# Substitutions in a nanobody against a flavin reductase family protein

The target is a flavin reductase family protein from Burkholderiales.

Target sequence: MMAPTTVLEYKHENASAQDVAQQIEQQIAQQVAQQIDPQLRTRFVEAMGLNATSVNVITTAGKSGRFGLTVSAFNSVSADPPTLLVCINRRSPACGAILRNEKFAVNILNRAQRHISDTFAGRPTCGEAFDFSCCEWADGITGIPVIKDAVASFECQVEAVHDIGSHTVFIGRAVAVEKSDQQPLMYSRRGYSHLSP

Starting nanobody, numbered sequentially along the chain: QVQLVESGGGLVQAGGSLRLSCAASRSVSNILLMGWYRQAPGKQRELVADITRGGSTYYADSVKGRFTIARDNAKNTAYLQMNSLKPEDTAVYYCNAVRGTGRFSQLWGQGTQVTVSS

Predicted complex (target, then binder):
Amino acid sequence: MMAPTTVLEYKHENASAQDVAQQIEQQIAQQVAQQIDPQLRTRFVEAMGLNATSVNVITTAGKSGRFGLTVSAFNSVSADPPTLLVCINRRSPACGAILRNEKFAVNILNRAQRHISDTFAGRPTCGEAFDFSCCEWADGITGIPVIKDAVASFECQVEAVHDIGSHTVFIGRAVAVEKSDQQPLMYSRRGYSHLSP
Amino acid sequence: QVQLVESGGGLVQAGGSLRLSCAASRSVSNILLMGWYRQAPGKQRELVADITRGGSTYYADSVKGRFTIARDNAKNTAYLQMNSLKPEDTAVYYCNAVRGTGRFSQLWGQGTQVTVSS
């Protein structure tokens, strides 16, 4: 929602509150644009690359077949009810597939599954990109394939969706969860890594 | 109740063309995916084509190269250009739209008949 209207708390006589809020919002956007670091995008990408994350494959299945995509943008939202988010580039066929199927799974890869990450990132070390034959699958209770021996897998129903910039944020309500004792594959500083014992 | 308006169906000879349109009838916001399904008598409804707000498209194998989907985001309108039509394309074509932001939901049109004569 538009928080700036209460912060600025000045009034123009006879202007509607909606008109004032829009004007203030436009003024703030103009000020931000005038002071944007020309290298802000580059610095943002570099700084975000320092954030150590798990490596995850998002999968979905339905009438158009199976789709999968490697992402790092995954996070818990709430345990009550069990809810998570993933962010997927709108240009990916997986984005349209999830919208169409209304469900998806998150597979947290283990440290022996780097080749699966590379396959679903479109840069396979062997075989073809996005090829589901790169690993073994189990059938999820929602009909979505989940990766055998993943650190964890979450099967989700889509609850809410937001388009932001180049990405679509999917809010998923978890309806099934599997886990293992495998160690996670990590990613940081443009490279794969793992947690030390 | 119906929030999607379809147009452009009809009767056409094999090899001919039709253009379907689907527009949101009110200020429906946050339409993330628009497309068409079709259903022939005695068959299950099948996805024909869809397009995301970002321009990513999907086509069923049976229509690739013959159908083209496009979208005008400002008008919340999608268009399906159907060329080289075959008798097996005969079906009722239903527009579908997927909305986001807040409650995730789908909208369906009432369907438009496409009949391809040999």

The structures here are models, and every effect on binding is computed from them rather than measured.

## Thr101 to Val

With the binder's Thr101 changed to Val, predicted affinity holds about steady. This CDR3 threonine only grazes the target's strand residues Val161 and His162, and valine makes no lasting contact, so the hydroxyl seems to contribute little. The starting design remains the baseline.

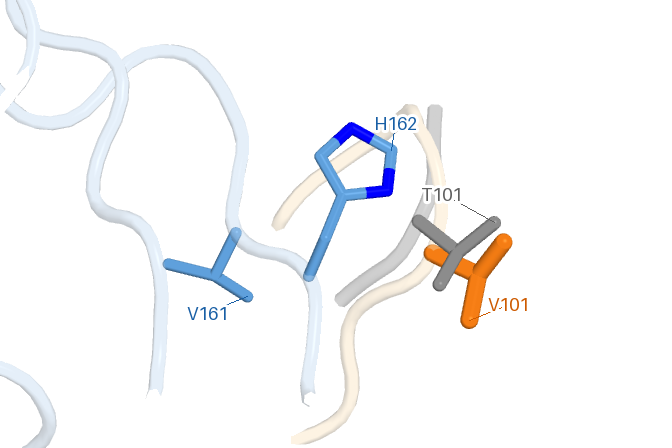
Thr101 to Val beside the target's Val161 and His162, with the old side chain gray, the new one orange and target residues blue. The close-ups each come from a single predicted structure, whose polar contacts are dashed; only those that persist from model to model count as bonds in the text.

## Tyr58 to Arg

The modeled interface for Tyr58 to Arg is likely worse than the baseline's. In CDR2, the tyrosine rests against the target's Ser64 and Arg100, whereas the mutant has no reliable docked position. Replacing an aromatic ring with a positive charge beside Arg100 may trade packing for repulsion. Tyr58 stays.

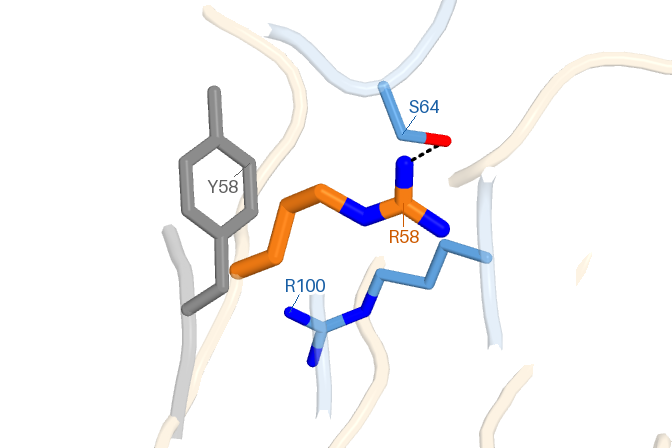
Tyr58 to Arg, with the target's Ser64 and Arg100.

## Gly54 to Arg

The predicted verdict on Gly54 to Arg is reduced binding. This CDR2 glycine lies just within reach of the target's loop residue Arg90. The mutant cannot be placed confidently, so any explanation is tentative, but a long, positive side chain could crowd or repel Arg90. The substitution is dropped.

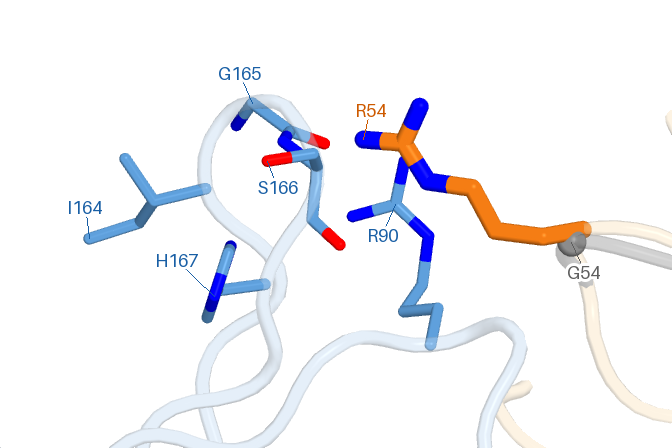
Gly54 to Arg laid onto the earlier design's pose, with the target's Arg90, Ile164, Gly165, Ser166 and His167.

## Ser56 to Val

Ser56 to Val is flagged as a predicted affinity gain. Both side chains lie against the target's Arg91 from CDR2, but valine probably offers a better nonpolar surface for the hydrocarbon portion of that arginine. The gain comes even though the binder's Arg53 now sits near the like-charged target Arg90. This mutant becomes the baseline.

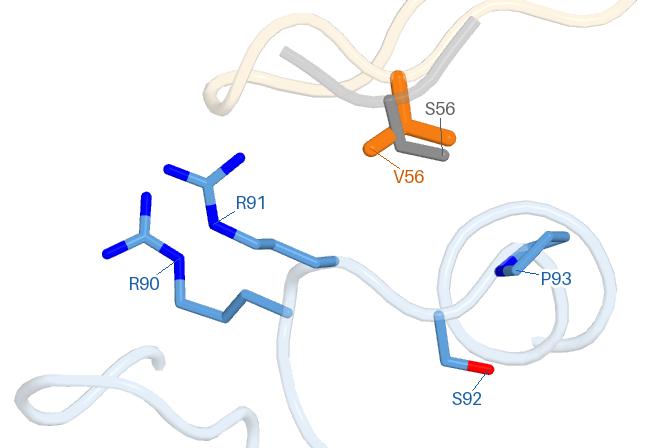
Ser56 to Val, with the target's Arg90, Arg91, Ser92 and Pro93.

## Leu33 to Phe

In the Leu33 to Phe mutant, predicted binding is far weaker than in the baseline. The CDR1 leucine sits against Leu99 and Arg100 on a target helix, and with phenylalanine no dependable pose emerges. The ring is hydrophobic too, but may be too bulky and rigid for this spot. Leu33 stays.

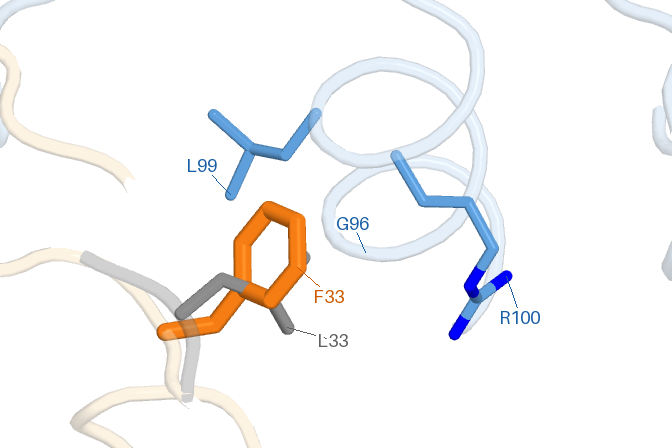
Leu33 to Phe laid onto the earlier design's pose, with the target's Gly96, Leu99 and Arg100.

## Arg103 to Lys

Changing the binder's Arg103 to Lys leaves expected affinity about where it was. Both residues carry a positive charge, and both only brush the target's Glu159 from CDR3, so little changes at the interface. The baseline keeps Arg103.

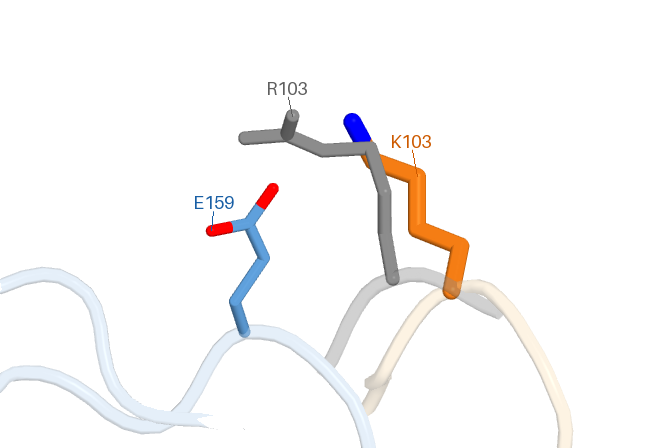
Arg103 to Lys, with the target's Glu159.

## Gly54 to Ala

The interface for Gly54 to Ala is predicted to improve on the baseline's. Where glycine hardly reaches the target's Arg90, alanine packs against it and adds a hydrogen bond from its backbone to the target's Arg91. Given the earlier result with arginine, this position seems to have room for a small, neutral addition. Ala54 is carried forward.

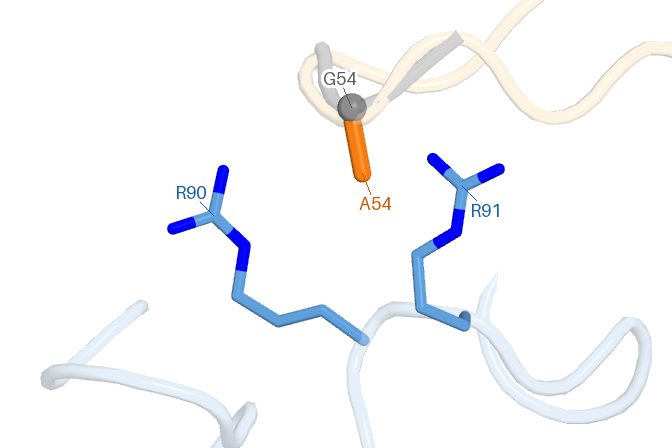
Gly54 to Ala, with the target's Arg90 and Arg91.

## Leu33 to Asp

For Leu33 to Asp, the computed verdict is greatly reduced binding. Leucine's packing against the target's Leu99 and Arg100 gives way to an uncertain pose. Aspartate might seem a partner for Arg100, but it would also put a charge against the nonpolar Leu99. Together with the phenylalanine result, this suggests that both shape and hydrophobicity matter. Leu33 is retained.

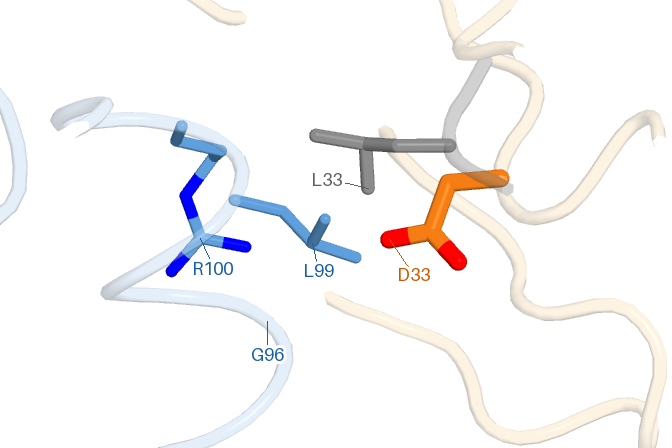
Leu33 to Asp, with the target's Gly96, Leu99 and Arg100.

## Leu32 to Phe and Asp50 to Glu

Leu32 to Phe with Asp50 to Glu is flagged as a large predicted affinity loss. In CDR1, Phe32 keeps leucine's contacts with the target's Leu99 and Val161 and also reaches His162 and Asp163. In CDR2, Glu50 preserves the salt bridge to the target's Arg100 and packs against it, while the binder's Tyr58 loses its contact with that arginine.

The longer acid may disturb the arrangement around Arg100, but neither substitution is tested alone, so the cause is unsettled. Neither is kept.

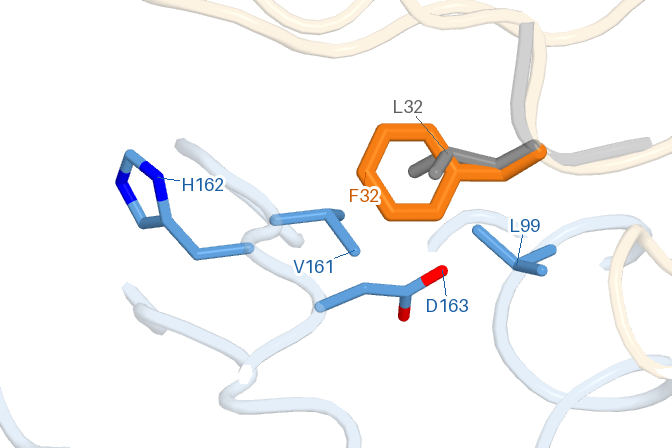
Leu32 to Phe, with the target's Leu99, Val161, His162 and Asp163.

## Val56 to Tyr

The Val56 to Tyr mutant is expected to bind far more weakly than the baseline. Tyrosine still touches the target's Arg91, but the binder's Ala54 no longer packs against the target's Arg90. The large ring may push CDR2 out of place. Across serine, valine and tyrosine, a compact nonpolar group appears to fit best, and Val56 stays.

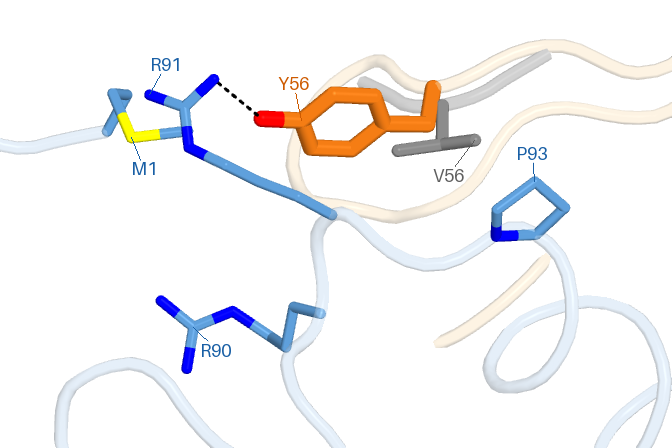
Val56 to Tyr, with the target's Met1, Arg90, Arg91 and Pro93.

## Gln106 to Arg

When the binder's Gln106 becomes Arg, predicted affinity rises. The CDR3 glutamine packs against the target's Glu102 and hydrogen-bonds to it. Arginine keeps the packing, forms a salt bridge with Glu102 and donates hydrogen bonds to the backbone of the target's Leu99 and Arg100. Its reach and positive charge plausibly suit this cluster of oxygen atoms. Arg106 joins the baseline.

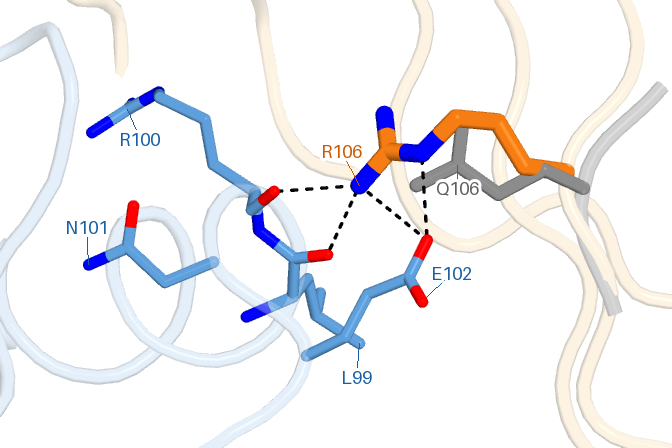
Gln106 to Arg, with the target's Leu99, Arg100, Asn101 and Glu102.

## Thr101 to Gly

The modeled interface for Thr101 to Gly is likely better than the baseline's. Threonine makes only glancing contact with the target's Val161, whereas glycine forms a backbone-to-backbone hydrogen bond with it. Threonine and valine, which performed alike, both branch close to the backbone, and removing that bulk may let CDR3 settle against the target strand. Gly101 is adopted.

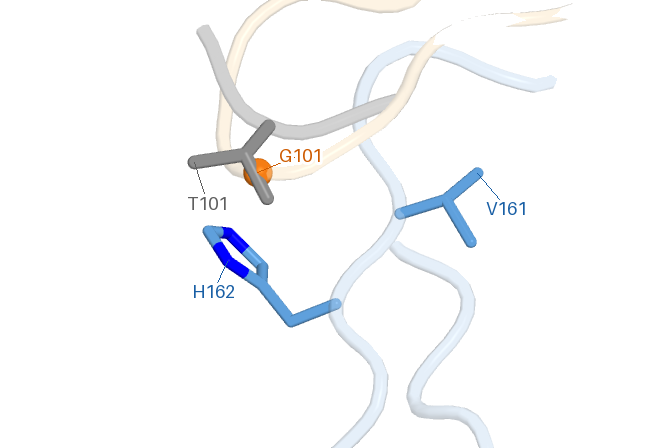
Thr101 to Gly, with the target's Val161 and His162.

## Gly100 to Ala

The predicted verdict on the binder's Gly100 to Ala is essentially unchanged binding. Either residue scarcely meets the target's Val161. Further along CDR3, Phe104 gains packing against the target's Glu159, while Gly102 loses its backbone hydrogen bond with Val161. These changes may roughly cancel, and Gly100 remains.

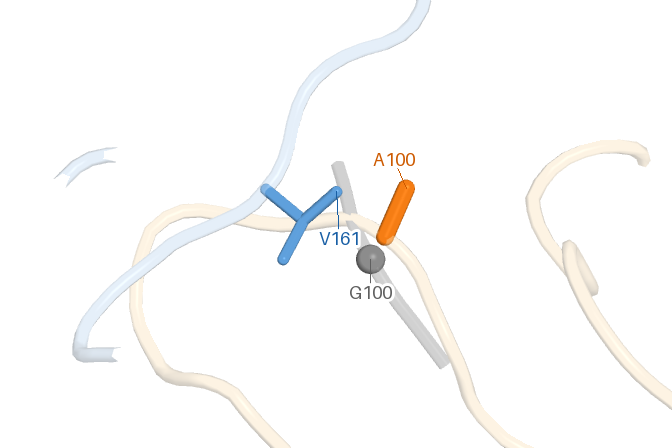
Gly100 to Ala, with the target's Val161.

## Leu32 to Phe and Arg106 to Glu

Leu32 to Phe with Arg106 to Glu is flagged as a predicted affinity loss. Phe32 adds the target's His162 and Thr168 to leucine's contacts. Glu106 gives up arginine's salt bridge and hydrogen bonds, and places a negative charge near the target's Glu102, although it finds a new salt bridge with the target's Lys63.

Elsewhere in the binder, Tyr37 meets that lysine, Arg53 moves away from the target's Arg90, and Gly102 loses its backbone bond to the target's Val161. Charge reversal is a plausible cause of the loss, but its effect cannot be separated from that of Phe32. Both substitutions are dropped.

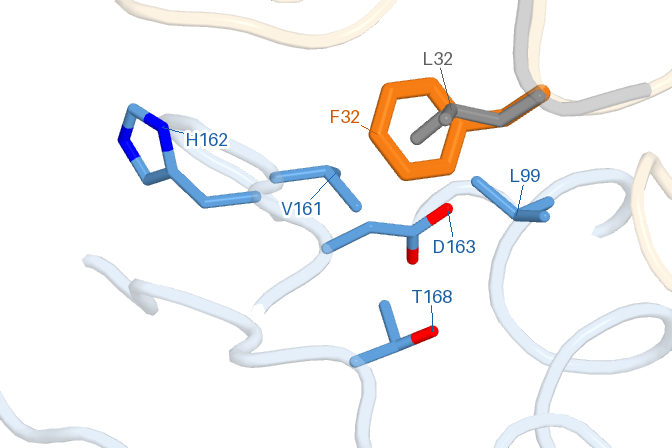
Leu32 to Phe, with the target's Leu99, Val161, His162, Asp163 and Thr168.

## Leu32 to Tyr and Phe104 to Met

In the mutant combining Leu32 to Tyr and Phe104 to Met, predicted binding is stronger than in the baseline. Tyr32 retains contact with the target's Leu99, Val161 and Asp163, adds His162, and hydrogen-bonds to the backbone of Asp163, which a phenylalanine side chain cannot do.

In CDR3, Met104 preserves phenylalanine's packing against the target's Glu102, Val158 and Val161, along with the backbone hydrogen bond to Glu159. The binder's Arg103 also gains a salt bridge with Glu159. The new polar contacts may explain the improvement, but neither substitution can take the credit alone. Both are kept.

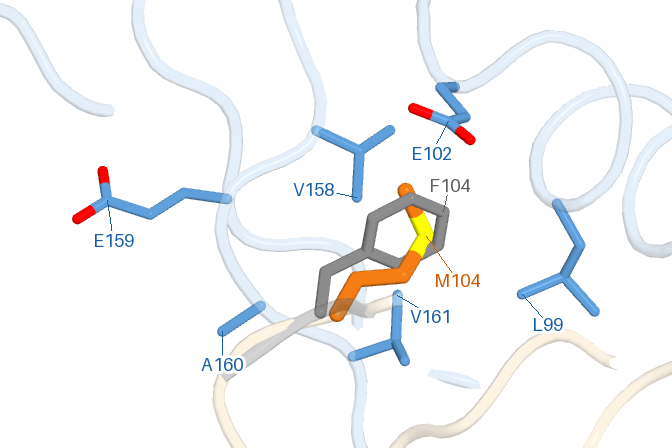
Phe104 to Met, with the target's Leu99, Glu102, Val158, Glu159, Ala160 and Val161.

## The final design

This last mutant is the best overall, carrying Tyr32, Ala54, Val56, Gly101, Met104 and Arg106. Its interface is modeled with confidence, and it is predicted to bind far better than the starting nanobody.

Final sequence: QVQLVESGGGLVQAGGSLRLSCAASRSVSNIYLMGWYRQAPGKQRELVADITRAGVTYYADSVKGRFTIARDNAKNTAYLQMNSLKPEDTAVYYCNAVRGGGRMSRLWGQGTQVTVSS

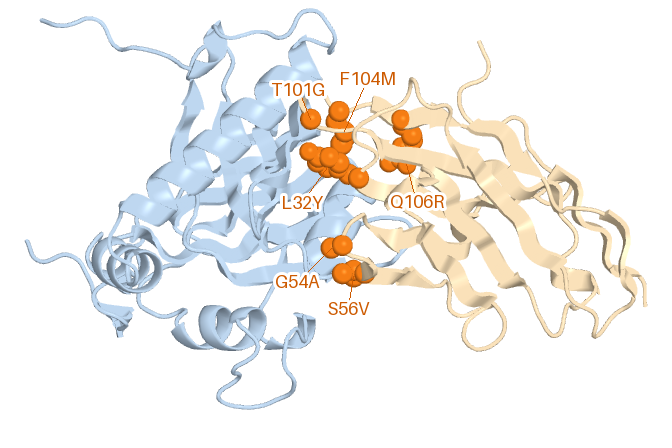
The final complex, with the target pale blue, the binder pale orange and side chains that differ from the start as orange spheres.

## What this target wants from a binder

Around the target's helical Leu99 and Arg100, the predictions favor keeping the binder's Leu33, Asp50 and Tyr58, which supply aliphatic packing, a salt bridge and an aromatic surface. Framework Leu47 also contacts Arg100, though it is never varied. Beside the target's Arg90 and Arg91, they favor small nonpolar side chains: alanine at binder position 54 and valine at 56.

Along the target strand from Val158 to Asp163, the favored design uses binder Gly101 and Gly102 for backbone hydrogen bonds, and Arg53 and Arg103 for salt bridges. Tyr32 and Met104, supported only as a pair, pack over this strand. Near the target's Glu102, the models prefer a long, positive hydrogen-bond donor, arginine, at binder position 106.

The predictions argue against phenylalanine or aspartate at binder position 33, arginine at 54 or 58, and tyrosine at 56. Glutamate at 50 or 106 is also suspect, although each appears only alongside Phe32. Touching more target residues does not by itself bring better predicted binding; the size and charge of each side chain must also suit its neighbors.